The binder covers a patch of loops and short stretches of strand on a PemK/MazF family toxin from a Synechococcales type II toxin-antitoxin system. The patch joins a loop rich in proline and serine, a neighbouring surface of leucines, and the toxin's N-terminus.

Target sequence: MAERGRLYLWPRNRSLGDSKARPVLVIAPDVATRHSRRWVVLPLSTEQRLGSNPLAYMLEPSPSNGLRQTSFVMTWLPTAVHADQLQGPLGRLAAGELKAITAAVIQSLDLHCQEPWQPNGDQR

The binder is an antibody Fv with a heavy chain (HC) and a light chain (LC), each numbered sequentially rather than by an antibody scheme.

Starting design: VH: EVQLVQSGAEVKKPGSSVKVSCKASGYTFTDHFIHWVRQAPGQGLEWIGEIFPAAGITNYNQKFKDRATLTVDKSTSTAYMELSSLRSEDTAVYYCARLIVDENPYPAFDIWGQGTLVTVSS VL: DIQMTQSPSSVSASVGDRVTITCKASQGIKKYLAWYQQKPGKSPKLLIYATGKLGSGVPSRFSDSGSGTDFTLTISSLQPEDFATYFCQQLYKYPLTFGGGTKVEIK

Predicted structure:
């Protein structure tokens, strides 16, 4: 079952200073989520000041996403979670929303490539 | 088999409260939202609210938010709907329904309880 | 709130007839719509949702079409077990809302 694009509730995470459970969006590709119990997610916040942040993607609550309040996907904070801690699903984003969020992640992490990838250039 | 089985019919006086139960079986209770819907005699369907059983998180139709309380007991896989300050217009069949979990983003209620008739009369 | 307007409120039909039921949303809901069948004294049953997704065990004579505001449910050849009331529901925005229902009766 495809996990990328699903929203889950992530219980209290003291390392982020959370006092409450937080919605998260799975962004890891299906090959990663089928192969590992450690998934990359984007946390959501209800902090309304994020509405002026161009890297925060706004989501209105809907039956398809399961959110209760206007929420912001914090695209600059990709976070590894253990999938067994996640509760849900709460819902799933539409393809257009997920595409827009992916573009914002690329911008947040400065993942633009100015030179072609060159295999065989290094040894790890 | 996936089922939602509700508590039996109730007769109540105005001003009292009712608590309807909805027991889930045949699936992982905490994976699906539970919705509550009512149908007055000869009328259409009206959405009351929803609960996310894993965390007890609720969302209500504004019409009911002051009188309706949705809860769950995860140990028995049972959802509850309590409606207080009952009036004669609250006479209806009350349904619980499960929200589908699917590969696509489109929601629907794929499993319904059998319904609970609540009659409010003096 | 998004209002759902169903028509007709009732239809009299014979076994084998083609029956079409319409549902209009007061604002665009894309494909976030579900159709339910309810027989007398029974709970609703999911028929079809998201334009073209059949519920479990639902026969192929049920089909739907639409996106945005205008939706139809079609029963291509009415069977005796199809005499029931049919409801549409939008699941695009809170609060969730239902159409008023269409009763399909034997002629």
């Amino acid at each position: 079952m495809a996990e990328r694009g699903r929203l889950y509730l992530w219980p209290r995470n003291r390392s982020l200073g959370d006092s409450k459970a937080r919605p998260v969006l799975v962004i890891a590709p299906d090959v990663a989520t089928r192969h590992s119990r450690r998934w990359v997610v984007l946390p959501l916040s209800t902090e309304q000041r994020l509405g002026s942040n161009p890297l925060a993607y706004m989501l209105e609550p809907s039956p398809s996403n399961g959110l209760r309040q206007t929420s912001f996907v914090m695209t600059w904070l990709p976070t590894a979670v253990h999938a067994d801690q996640l509760q849900g699903p709460l819902g799933r984003l539409a393809a257009g929303e997920l595409k827009a969020i992916t573009a914002a992640v690329i911008q947040s992490l400065d993942l633009h490539c100015q030179e072609p990838w060159q295999p065989n250039g290094d040894q790890r | 088999e996936v089922q939602l089985v509700q508590s039996g019919a109730e007769v109540k006086k105005p001003g009292s409260s009712v608590k309807v139960s909805c027991k889930a079986s045949g699936y992982t209770f905490t994976d699906h939202f539970i919705h509550w819907v009512r149908q007055a005699p000869g009328q259409g369907l009206e959405w009351i609210g929803e609960i996310f059983p894993a965390a007890g998180i609720t969302n209500y139709n504004q019409k009911f938010k002051d009188r309706a309380t949705l809860t769950v007991d995860k140990s028995t896989s049972t959802a509850y709907m309590e409606l207080s300050s009952l009036r004669s217009e609250d006479t209806a069949v009350y349904y619980c329904a499960r929200l589908i979990v699917d590969e696509n983003p489109y929601p629907a209620f794929d499993i319904w309880g059998q319904g609970t008739l609540v009659t409010v009369s003096s | 709130d998004i209002q759902m307007t169903q028509s007709p409120s009732s239809v009299s039909a014979s076994v084998g007839d083609r029956v079409t039921i319409t549902c209009k949303a007061s604002q665009g809901i894309k494909k976030y719509l579900a159709w339910y069948q309810q027989k007398p004294g029974k709970s609703p049953k999911l028929l079809i949702y998201a334009t073209g997704k059949l519920g479990s065990g639902v026969p192929s004579r049920f089909s739907d079409s639409g996106s945005g505001t205008d939706f139809t449910l079609t029963i291509s050849s009415l069977q005796p077990e199809d005499f029931a009331t049919y409801f549409c529901q939008q699941l695009y925005k809170y609060p969730l809302t239902f159409g008023g229902g269409t009763k399909v009766e034997i002629k």

All structures and effects here are computed predictions, and none has been checked by experiment. Each mutant is compared with its parent, the best design up to that point.

The first mutant changes HC F to Y at position 33, in CDR-H1, and HC I to K at position 57, in CDR-H2. The predicted effect is strongly negative. In the parent, HC F33 rests against target G66 and L90, and HC I57 lies along target R68. The mutant cannot be placed reliably. A hydroxyl near a leucine or a positive charge near an arginine could each be unfavorable.

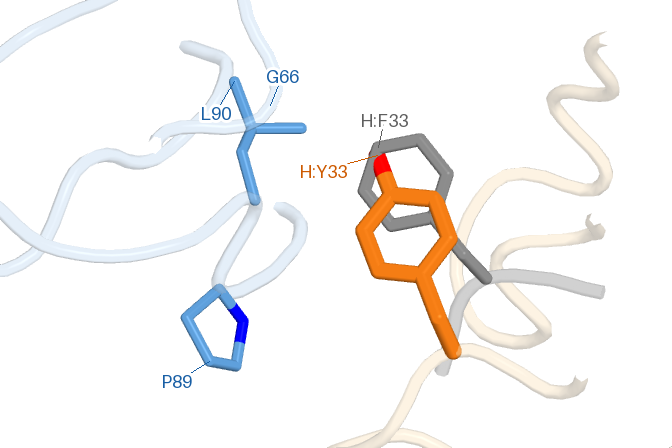
HC F to Y at position 33 beside target G66, P89 and L90, with the old side chain in gray, the new one in orange and target residues in blue. These views use one predicted model apiece and draw its polar contacts as dashes; some don't hold up in repeat predictions, and the text doesn't count them.

Combining HC A to G at position 54, LC L to N at position 91 and LC Y to F at position 94 has a large negative predicted effect. HC G54 largely gives up the alanine's contact with target Q87. In CDR-L3, LC N91 only grazes target P63, where the leucine sat snugly. LC F94 still covers target P61, S62 and P63 but lacks the hydroxyl that hydrogen bonds to the S62 backbone. Any of these losses may contribute.

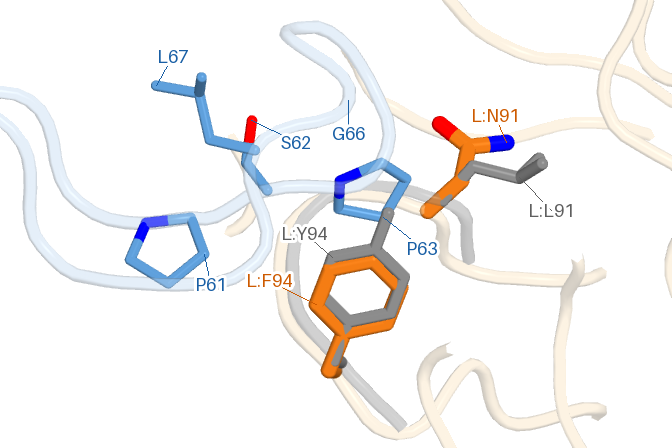
LC Y to F at position 94 and L to N at position 91, with target P61, S62, P63, G66 and L67.

For HC F to R at position 52 with HC T to K at position 58, the predicted effect is sharply negative. The parent's HC F52 ring sits on target L9, Q87, G88 and L90, while HC T58 hardly reaches target R68. The mutant's position is uncertain, but putting a charge on a largely nonpolar patch is a plausible cost.

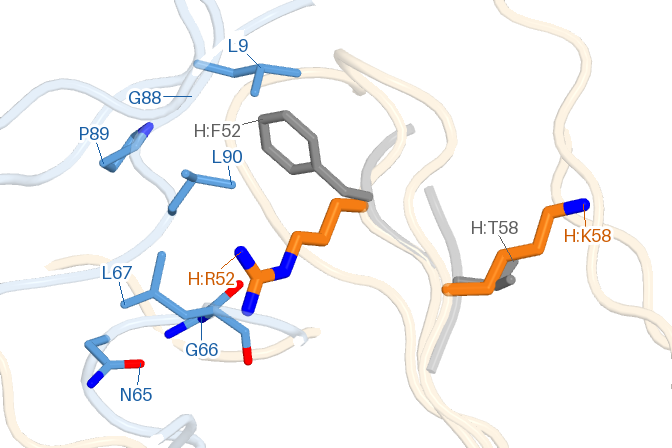
HC F to R at position 52 and T to K at position 58, overlaid on the parent's pose near target L9, G66, G88 and L90.

Next come HC T to N at position 58 and LC Y to I at position 92, whose predicted effect is strongly negative. Both original residues are peripheral, HC T58 near target R68 and LC Y92 near target S62 and P63. No dependable complex emerges for the mutant, and these faint contacts do not explain the drop.

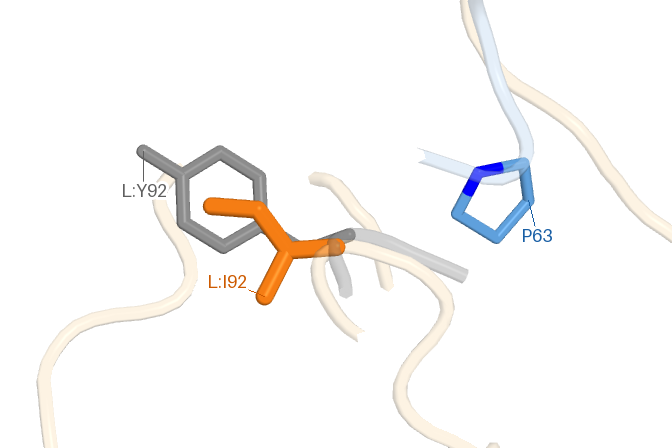
LC Y to I at position 92 beside target P63.

An HC mutant carries F to V at position 52 and, in CDR-H3, E to K at position 103 and P to A at position 107. The predicted effect is negative by a wide margin. HC V52 only skims target P89 and L90, apparently too short to replace the ring. HC K103 loses the glutamate's packing against target M1 and its backbone hydrogen bond to target R92. HC A107 keeps little of the proline's contact with target P63 and S64. New contacts appear elsewhere, at target G88 and S64, while others disappear, suggesting a wider rearrangement that fails to compensate.

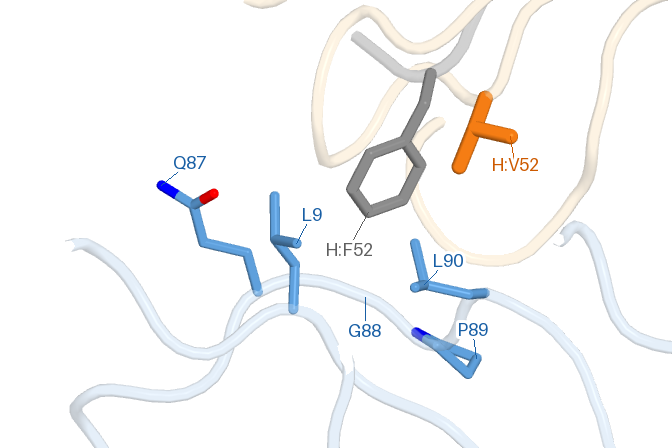
HC F to V at position 52 among target L9, Q87, G88, P89 and L90.

With HC F to M at position 33 and HC A to L at position 54, the predicted effect is strongly negative. The parent has a flat ring against target G66 and L90 and a small methyl group against target Q87. A flexible methionine may fit less well, or the leucine may crowd its site, though the modelled complex is too uncertain to tell.

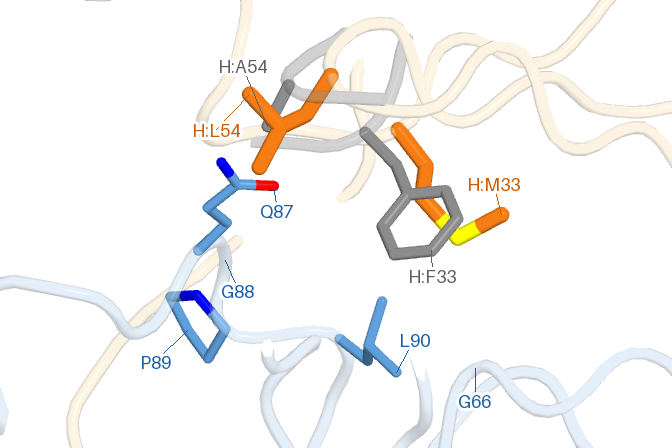
HC F to M at position 33 and A to L at position 54, with target G66 and Q87 through L90.

A single substitution in CDR-H1, HC D to E at position 31, has a positive predicted effect. Both side chains just brush target G88 and P89. Glutamate keeps the charge and adds reach, but its own contacts show no clear reason for the gain. This mutant becomes the parent.

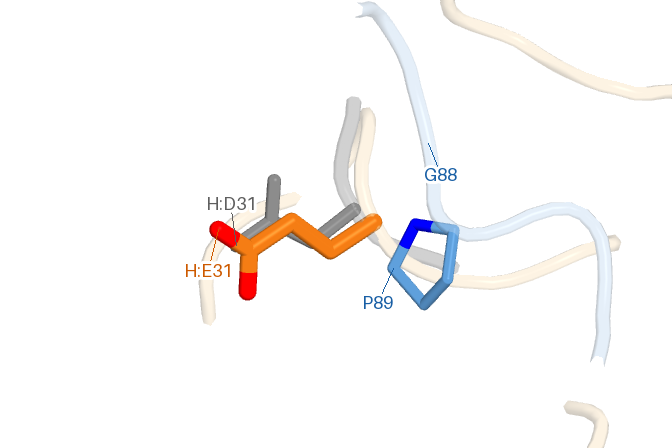
HC D to E at position 31 beside target G88 and P89.

Changing HC E to W at position 31 along with LC K to M at position 93 gives a large negative predicted effect. In the parent, HC E31 lies at the rim near target G88 and P89, and LC K93 only approaches target P63. The mutant has no reliable placement. Both substitutions swap a charge for a hydrophobic group, which may suit the rim poorly.

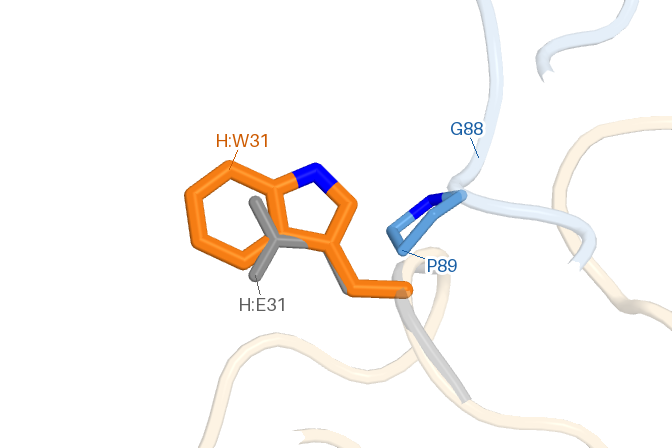
HC E to W at position 31, overlaid on the parent's pose beside target G88 and P89.

On its own, LC L to Y at position 91 has a strongly negative predicted effect. Tyrosine meets target P63 as leucine does, but HC P107 loses its contact with that proline. The larger ring probably disturbs the way the two chains close around it.

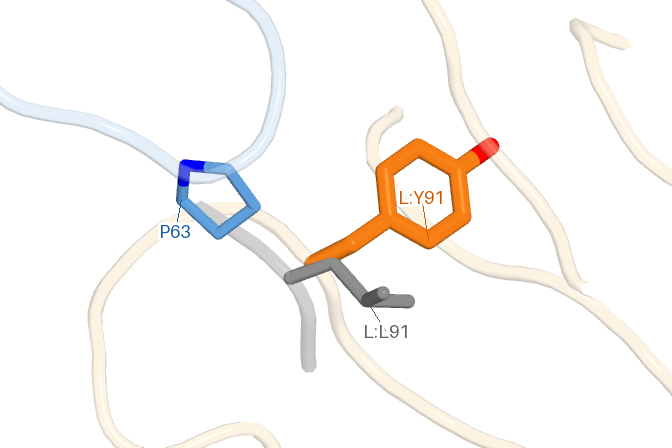
LC L to Y at position 91 beside target P63.

When HC E to Y at position 103 accompanies LC Y to K at position 94, the predicted effect is sharply negative. In the current parent, HC E103 lies against target M1, hydrogen bonds to the target A2 backbone, and makes a backbone hydrogen bond and a salt bridge with target R92. Tyrosine cannot form that bridge, and lysine lacks the ring that LC Y94 spreads over target P61 to P63. Either loss could matter, but the mutant's contacts cannot be established.

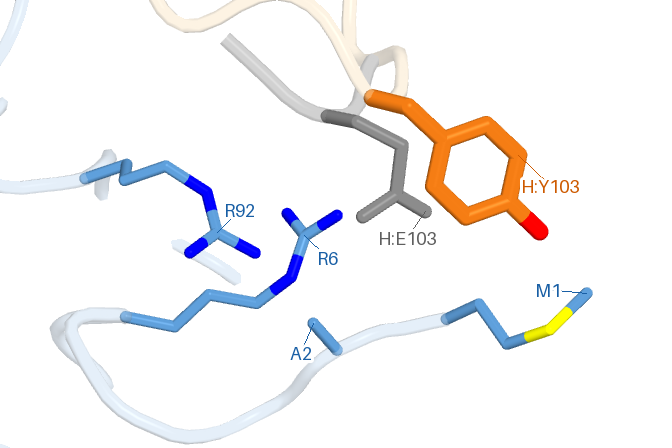
HC E to Y at position 103, overlaid on the parent's pose with target M1, A2, R6 and R92.

Pairing HC F to H at position 33 with HC L to I at position 99 yields a positive predicted effect. HC H33 keeps the contact with target L90 and lets go of target G66, while HC position 99 stays marginal to target P63. Around them, HC E31 settles against target P89, HC V101 moves from target P89 to S64, and HC P105 gains a backbone hydrogen bond to S64. HC F52 leaves target Q87, and HC D102 loses its backbone bond to target R6. The gain may come from this resettling, though neither substitution can be credited alone. Both carry forward.

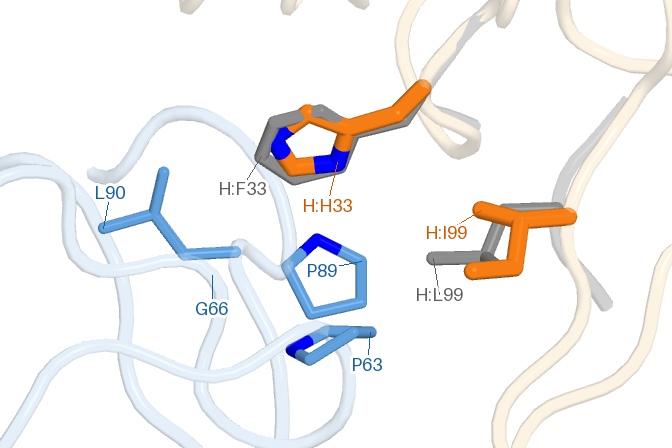
HC F to H at position 33 and L to I at position 99, with target P63, G66, P89 and L90.

For LC Y to W at position 94, the predicted effect is negative. Tryptophan still covers target P61, S62 and P63, but the hydrogen bond to the S62 backbone is gone. This suggests that the loop favors a well-placed hydroxyl as well as an aromatic face.

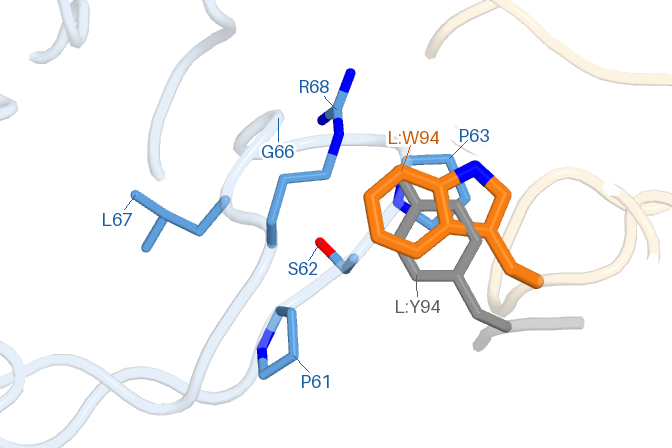
LC Y to W at position 94, with target P61 to P63 and G66 to R68.

Together, HC F to V at position 52, HC T to I at position 58 and LC Y to D at position 94 have a large negative predicted effect. In this parent, HC F52 covers target L9, G88, P89 and L90, HC T58 has a backbone hydrogen bond to target R68, and LC Y94 lies over target P61 to P63. The mutant finds no convincing orientation, plausibly because it removes aromatic rings from both main patches.

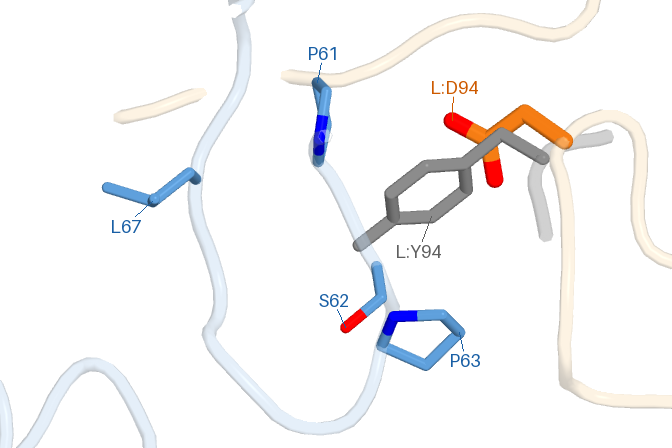
LC Y to D at position 94, overlaid on the parent's pose with target P61, S62, P63 and L67.

Another mutant changes HC N to G at position 104, HC P to G at position 105 and LC K to R at position 93. Its predicted effect is positive. HC G105 keeps the backbone hydrogen bond to target S64 but sheds the proline's packing against target S64, R92, L93 and A94. HC position 104 remains loosely near target A94, and LC R93 extends the lysine's glancing contact with target P63 back to E60. The contacts do not explain the gain, although glycines may let CDR-H3 adopt a less strained shape. All three substitutions are kept.

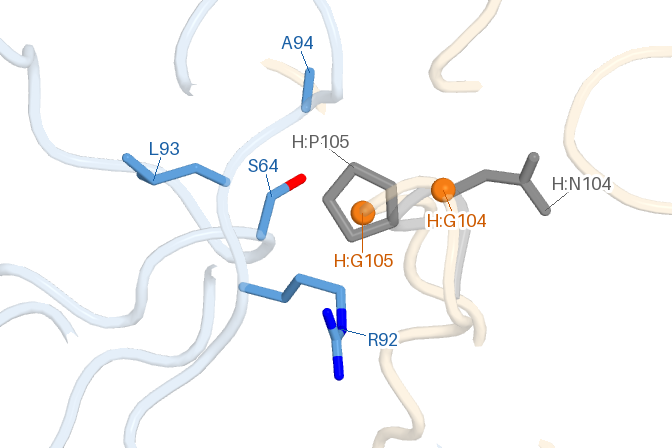
HC P to G at position 105 and N to G at position 104, with target S64, R92, L93 and A94.

This last mutant is the best design overall, with a predicted interface far better than the starting one. It carries HC E31, H33, I99, G104 and G105, and LC R93.

Final design: VH: EVQLVQSGAEVKKPGSSVKVSCKASGYTFTEHHIHWVRQAPGQGLEWIGEIFPAAGITNYNQKFKDRATLTVDKSTSTAYMELSSLRSEDTAVYYCARIIVDEGGYPAFDIWGQGTLVTVSS VL: DIQMTQSPSSVSASVGDRVTITCKASQGIKKYLAWYQQKPGKSPKLLIYATGKLGSGVPSRFSDSGSGTDFTLTISSLQPEDFATYFCQQLYRYPLTFGGGTKVEIK

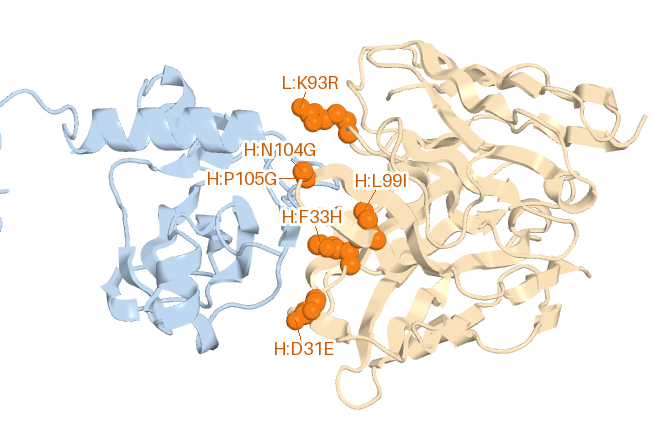
The whole final complex, with the target in pale blue, the binder in pale orange and side chains that differ from the start as orange spheres.

The predictions favor a binder that surrounds target P63 with closely fitting side chains: LC L91, LC L96, HC P107 and LC Y94, whose hydroxyl also reaches the target S62 backbone. Single substitutions argue against tyrosine at LC 91 and tryptophan at LC 94. The patch around target L9 and L90 appears to want phenylalanine at HC 52 and a compact ring such as histidine at HC 33, though that evidence comes from combined substitutions.

Toward the edges, the predictions favor glutamate at HC 31 and are consistent with keeping HC E103 by the target's N-terminus and HC I57 against target R68. CDR-H3 can take glycines at HC 104 and 105 while keeping its backbone bond to target S64. The predictions disfavor mutants that put a small or charged side chain at HC 52 or LC 94, crowd target P63, or trade rim charges for hydrophobic bulk.